# Designing a minibinder against a Lentzea WXG100 protein

The target was a WXG100 family type VII secretion target from Lentzea.

Target sequence: MLNERAQQRYGAFVGAMDFVEELLVPLEKLINSMSEKPGKAGSWRVATPDQLKGYLRTARNDLSTLRDQAKRHEINLKAKEWGA

Starting binder: SLKKEEKKLRKALRKLLKIVQAIAYPVLVNPFGVGELYPYVSVEGSDDIDDDDFNDFVDDLMEIAKENPNTSDDAKELLKLAKRLVKIIKMFSN

Predicted structure:
């Protein structure tokens, strides 16, 4: 009860991470479909499918690290609620 | 506190927003074509897209998808999630 604001912020943070995992599924499928199509350079520069895959992998790794770090905050928050 | 982690999450979310912007037009408008029309910015840039501009961009894509019967299910799902992405980014901007 003493940390309701912190508990709400933690819930929003976890919800955002869960949303990103949901977003990555169609995003990865779409990027992979780009790499299977005949290449065509228009009149502008475009990030290549390989570059997009690299950016996606970096985002997945960052999210995994953030989820682990957030887990420690969850443990501390729960300990404060039940320890009191 | 989660301040450090929230800052990192916000940066990761904005990177994902740039990735969505980079692929949205060629994939959503012409899923069988390749890079023939390209109205968006580089993912590698440090420039942040304005949240309102991104919402307008997604709204335009939704109209195009509504009028294009060949729009894939993955593209429709991405558009639905992209509207939520901006709202989530705003939650961590203050």

Every structure and effect described here was computed from models of the interface, and none was measured.

## The edges of the binding face

The first variant, Glu6→Tyr + Glu36→Asp, was strongly disfavored by the calculation. The binder's Glu6, in helix 1, had formed a salt bridge with the target's Arg9 and rested against Phe13, while Glu36 sat in a loop without stable contacts. Tyrosine cannot supply that charge, but the variant had no reliable docking, so the cause remained uncertain.

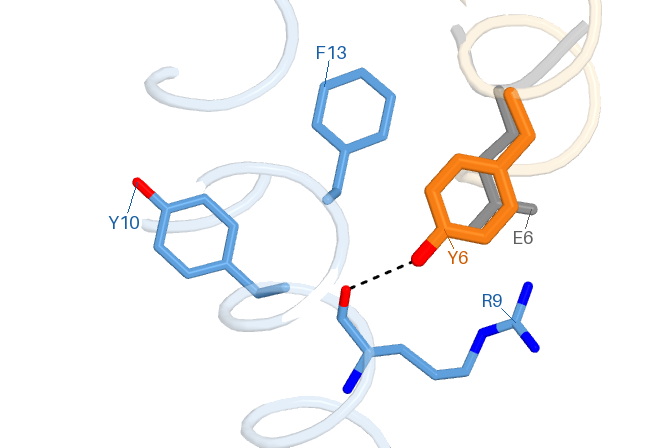
Glu6→Tyr near the target's Arg9, Tyr10 and Phe13, with the old side chain gray, the new one orange and target residues blue. The close-ups each come from a single predicted structure, whose polar contacts are dashed; the discussion ignores those that don't recur across predictions.

Glu5→Leu + Glu77→Leu was predicted to boost binding and became the current lead. Position 5 gave up a hydrogen bond to the target's His73, kept Phe13 and reached Gln69. In helix 3, Leu77 still touched the target's Pro26 but no longer held a negative charge near Glu22. Better nonpolar contact and relief of repulsion could both have contributed.

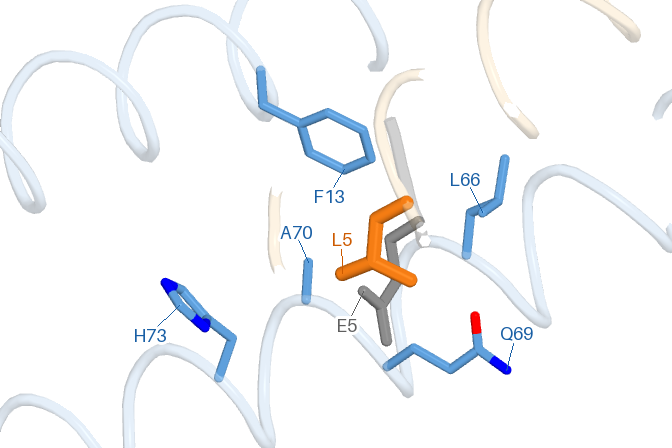
Glu5→Leu beside the target's Phe13, Gln69 and His73.

The loop mutations Gly33→Val + Val43→Met were expected to reduce affinity sharply. Val43 had leaned on the target's Tyr55, whereas Gly33 had no steady partner. No dependable pose emerged, leaving both a strained loop and a poorly fitting methionine as possibilities.

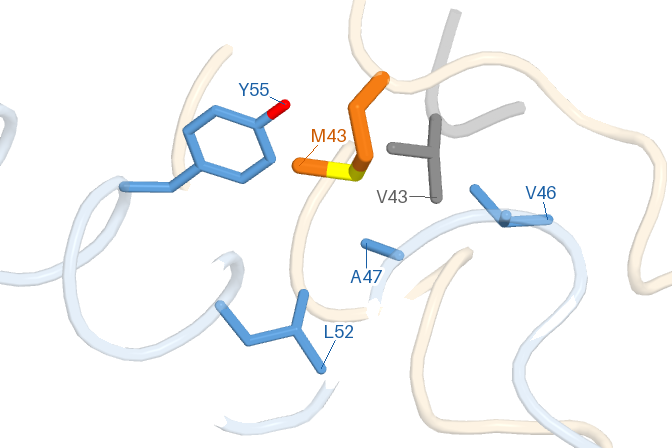
Val43→Met near the target's Leu52 and Tyr55.

Lys8→Leu + Leu81→Trp was predicted to bind far more weakly. Lys8 had touched the target's Leu66, and Leu81 had sat against Phe19, Glu22 and Leu23. Tryptophan may have been too bulky there, though the model could not place the binder with confidence.

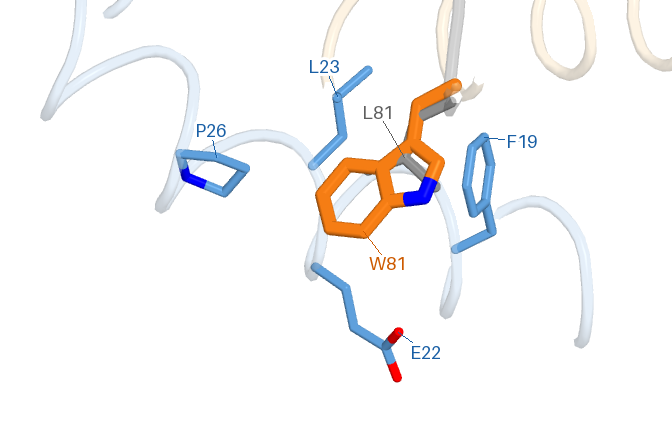
Leu81→Trp beside the target's Phe19, Glu22 and Leu23.

## The hydrophobic core and its borders

The calculation heavily disfavored Leu9→Trp + Leu37→Asp. Leu9 had nestled against the target's Phe13 and Leu66, while Leu37 only grazed Gly42 and Trp44. Crowding at position 9 was plausible, but no trustworthy complex was available to confirm it.

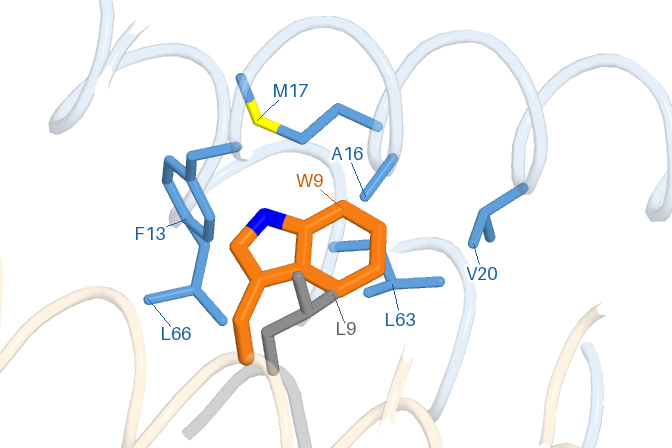
Leu9→Trp among the target's Phe13, Met17 and Leu66.

Ala12→Leu + Ser42→Asp was expected to enhance affinity, and both mutations joined the current lead. Neither original residue had made steady contact. Leu12 now reached from helix 1 to the target's Val20, Ala59, Asp62 and Leu63, apparently filling a largely nonpolar space. Asp42 only brushed the target's Arg45, although their opposite charges might also have helped.

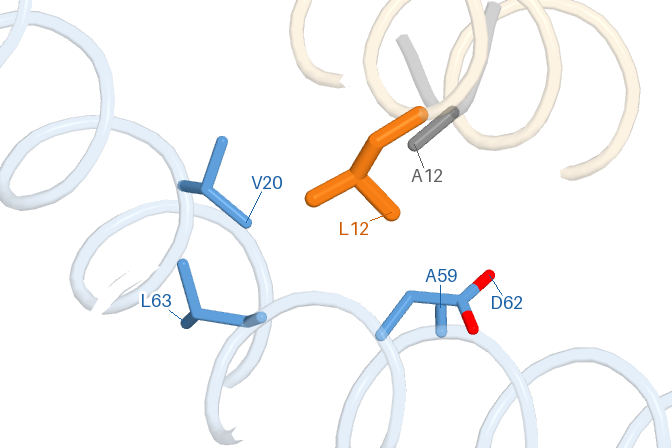
Ala12→Leu with the target's Val20, Ala59, Asp62 and Leu63.

Leu28→Ala + Leu78→Gln was predicted to diminish binding greatly. Leu28 lost only a marginal contact with the target's Leu30. Leu78, in helix 3, had covered the target's Pro26, Leu27 and Leu30, and glutamine kept just the last. A polar amide probably suited this greasy patch poorly.

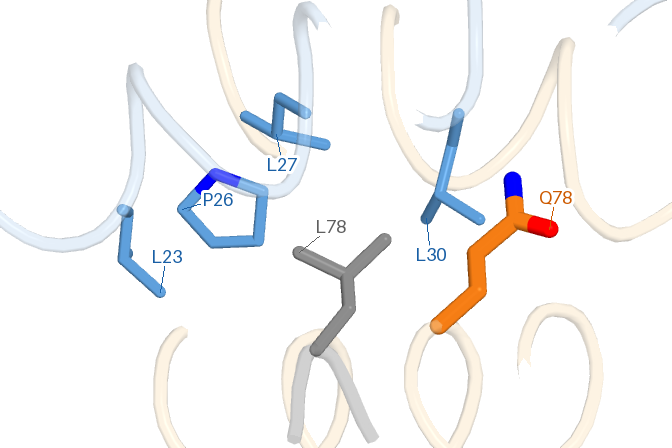
Leu78→Gln facing the target's Pro26, Leu27 and Leu30.

With Leu5→Glu + Tyr40→Phe, predicted binding became much weaker. In the current lead, Leu5 touched the target's Phe13, Leu66, Gln69, Ala70 and His73, of which glutamate retained only Phe13. In the loop, position 40 lost the target's Trp44 and Val46. Either loss could have mattered.

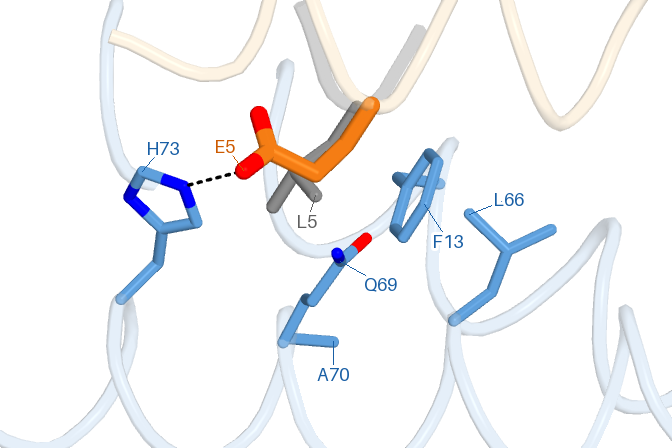
Leu5→Glu near the target's Phe13, Leu66, Gln69, Ala70 and His73.

Leu5→Arg + Pro39→Gln was also strongly disfavored by the calculation. It yielded no credible binding arrangement. Pro39 had lacked stable target contacts, though it may have shaped the loop. Variants with either charge at position 5 had now fared badly, suggesting a preference for a nonpolar side chain.

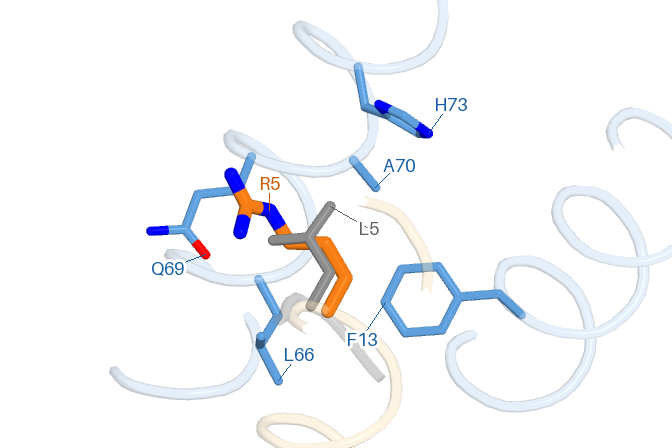
Leu5→Arg beside the target's Phe13, Leu66 and His73.

Glu6→Gln + Ile23→Leu was expected to reduce affinity. Gln6 stayed against the target's Phe13 but lost the salt bridge to Arg9, consistent with a role for that charge. Farther along helix 1, position 23 kept the target's Leu30, Ile31 and Leu52, but exchanged Leu27 and Met34 for Trp44. Leucine's different branching may have altered the fit.

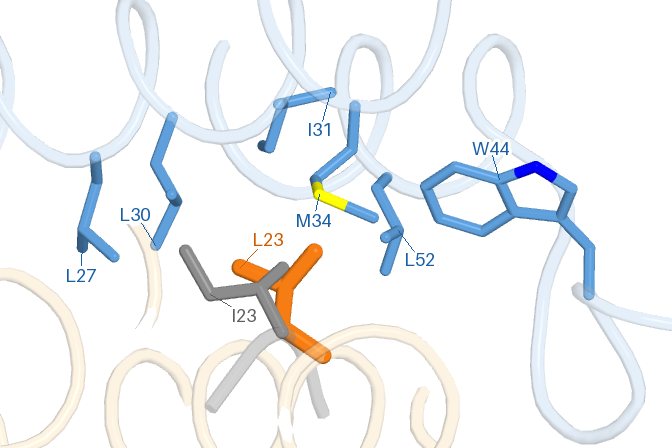
Ile23→Leu among the target's Leu27, Leu30, Met34 and Trp44.

## The loop and the neighboring helices

Val41→Ile + Asp42→Thr was predicted to bind more weakly. Ile41 touched the target's Val46 just as valine had, while position 42 swapped a faint contact with Arg45 for one with Val46. These small changes explained little, though the lost negative charge may have counted.

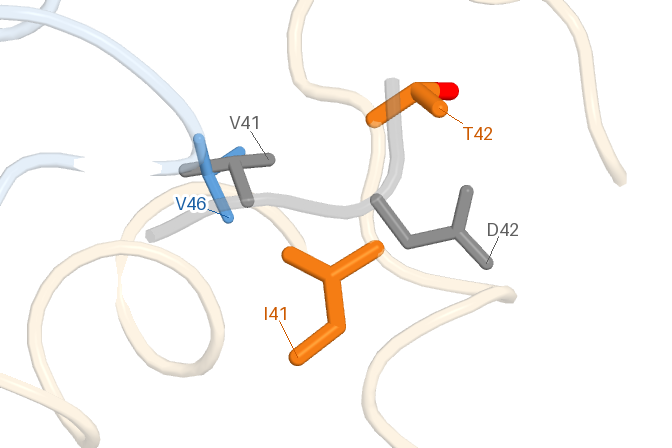
Val41→Ile + Asp42→Thr near the target's Val46, with the old binder laid onto the new pose.

The calculation disfavored Leu12→Ile + Asp42→Ser. Isoleucine kept the target's Asp62 and Leu63 but missed Val20 and Ala59, perhaps because it branches closer to the backbone. Ser42 drifted from the target's Arg45 toward Val46. Since Asp42 was again removed, position 12 could not take all the blame.

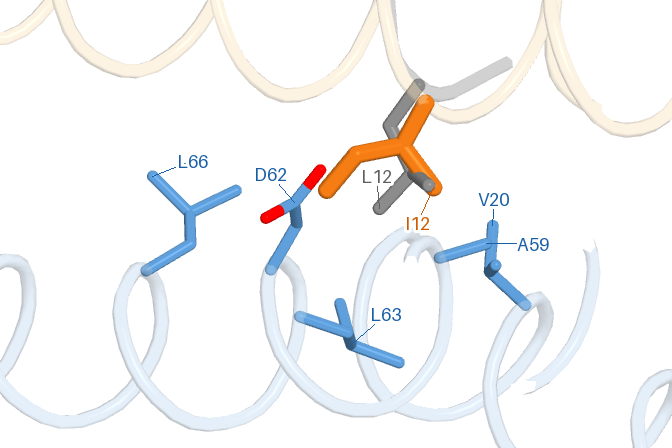
Leu12→Ile with the target's Val20, Ala59, Asp62 and Leu63.

Pro26→Asn + Leu81→Lys was predicted to bind more tightly and was carried forward as the current lead. Asn26 reached the target's Met34, where proline had made no steady contact, and may have eased a kink in helix 1. Lys81 preserved leucine's contacts with the target's Phe19, Glu22 and Leu23 and added a salt bridge to Glu22. Unlike tryptophan, lysine offers a slender hydrocarbon stem with a charged tip, which seemed to suit this mixed surface.

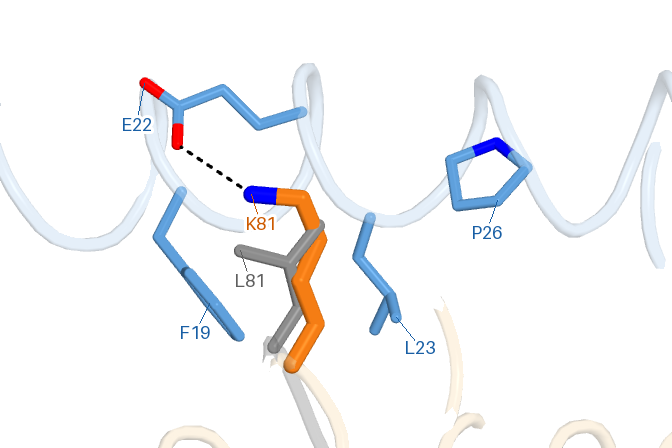
Leu81→Lys beside the target's Phe19, Glu22 and Leu23.

Ile23→Val + Tyr40→Pro left predicted binding about the same, so the current lead stood. Valine, branched like isoleucine, kept the target's Leu27 and Leu30 and touched Ile31 instead of Leu52. Pro40 gave up tyrosine's contact with the target's Arg45 at no apparent cost. That made position 5 the likelier culprit in Leu5→Glu + Tyr40→Phe.

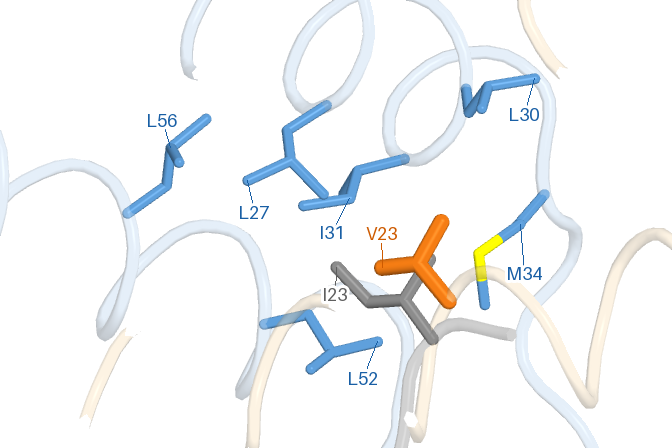
Ile23→Val among the target's Leu27, Leu30, Ile31 and Leu52.

## Along helices 1 and 3

The calculation was largely indifferent to Tyr40→Pro + Arg84→Lys, which was not kept. Pro40 lost the target's Arg45 and only skimmed Val46. In helix 3, Lys84 lay against the target's Phe19 as arginine had, suggesting that either long side chain would serve.

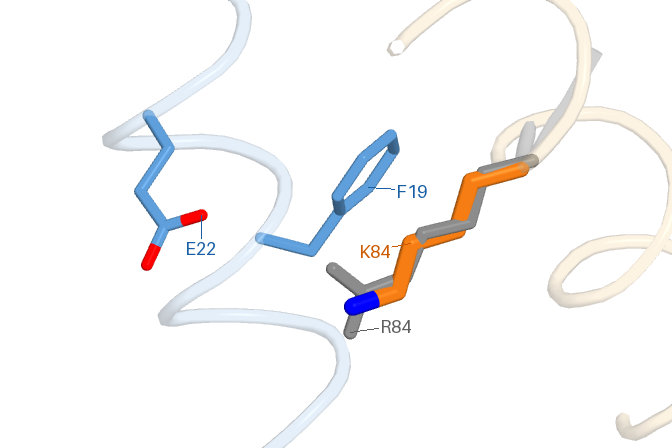
Arg84→Lys near the target's Phe19 and Glu22.

Val20→Thr + Ile23→Val made little difference to expected affinity and was likewise set aside. Threonine loosened position 20's hold on the target's Leu23 and Leu27, while Val23 touched Leu27, Leu30, Ile31 and Leu52. Preserving the branched shape may have made both mutations tolerable.

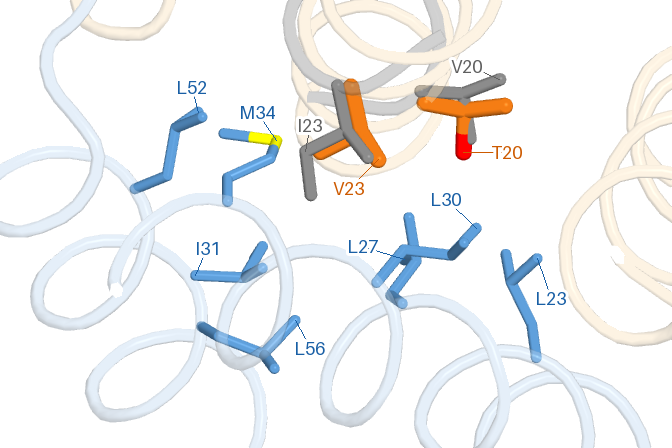
Val20→Thr + Ile23→Val facing the target's Leu23, Leu27, Leu30 and Ile31.

Asn55→Glu + Arg84→Lys was predicted to bind about as well as the current lead, which stayed in place. Position 55, in helix 2, had no steady target contact before or after, and Lys84 again maintained the contact with the target's Phe19.

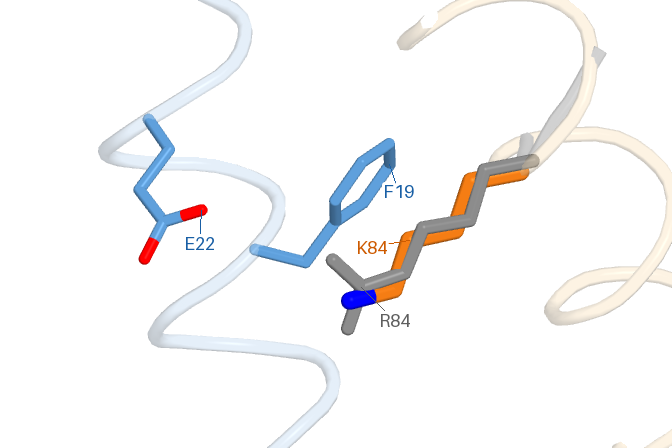
Arg84→Lys alongside the target's Phe19 and Glu22.

Val27→Leu + Leu85→His was expected to reduce affinity substantially. The binder's position 27, in helix 1, kept the target's Met34 but lost Leu30. His85, in helix 3, kept the target's Phe19 but lost Leu23. A polar ring probably fitted that hydrophobic surface badly, although the two effects could not be separated.

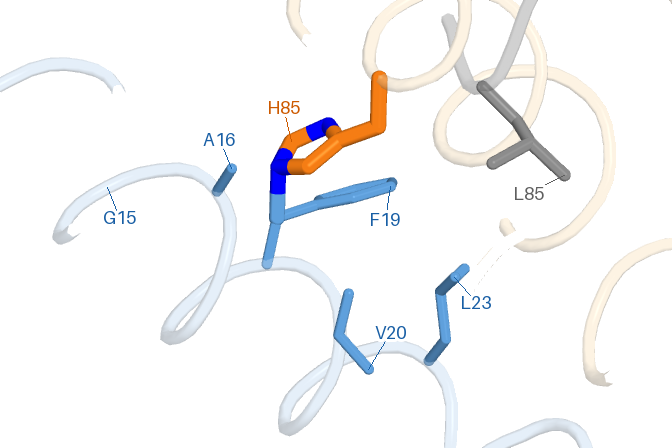
Leu85→His near the target's Ala16, Phe19 and Leu23.

## What the target wants

The best design carried Glu5→Leu + Ala12→Leu + Pro26→Asn + Ser42→Asp + Glu77→Leu + Leu81→Lys. It was predicted to bind far more tightly than the start, with a confidently modelled interface.

Final binder: SLKKLEKKLRKLLRKLLKIVQAIAYNVLVNPFGVGELYPYVDVEGSDDIDDDDFNDFVDDLMEIAKENPNTSDDAKLLLKKAKRLVKIIKMFSN

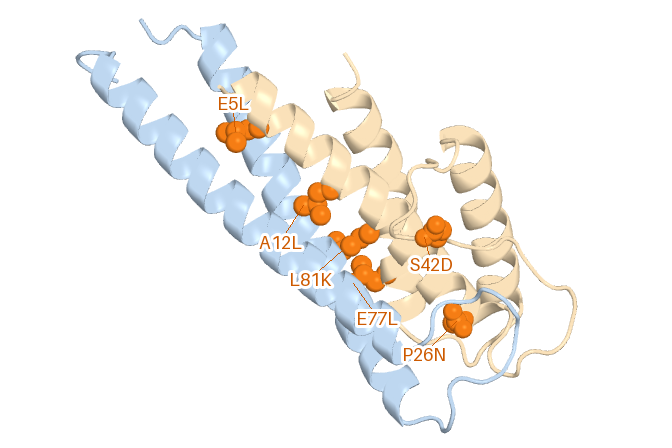
The final complex, with the target pale blue, the binder pale orange and side chains that differ from the start as orange spheres.

Because mutations came in pairs, preferences at single positions remained inferences. The predictions favored medium-sized nonpolar side chains along two binder helices. In helix 1, leucines at 5, 9 and 12 covered the target's Phe13, Leu63 and Leu66, while isoleucine or valine at 23 and valine at 27 met the patch around Leu30. In helix 3, leucines at 77, 78 and 85 lay over the target's Phe19, Leu23, Pro26, Leu27 and Leu30.

At the rim, the predictions favored complementary charges: the binder's Glu6 by the target's Arg9, Lys81 by Glu22 and, more tentatively, Asp42 near Arg45. Asn26 added a contact with the target's Met34, while binder positions 40, 55 and 84 tolerated change.

The calculations argued against a charge at binder position 5, polar groups at 78 or 85, tryptophan at 9 or 81, and an acid near the target's Glu22. Even swapping leucine and isoleucine at 12 or 23 accompanied weaker predicted binding, so shape appeared to matter along with hydrophobicity.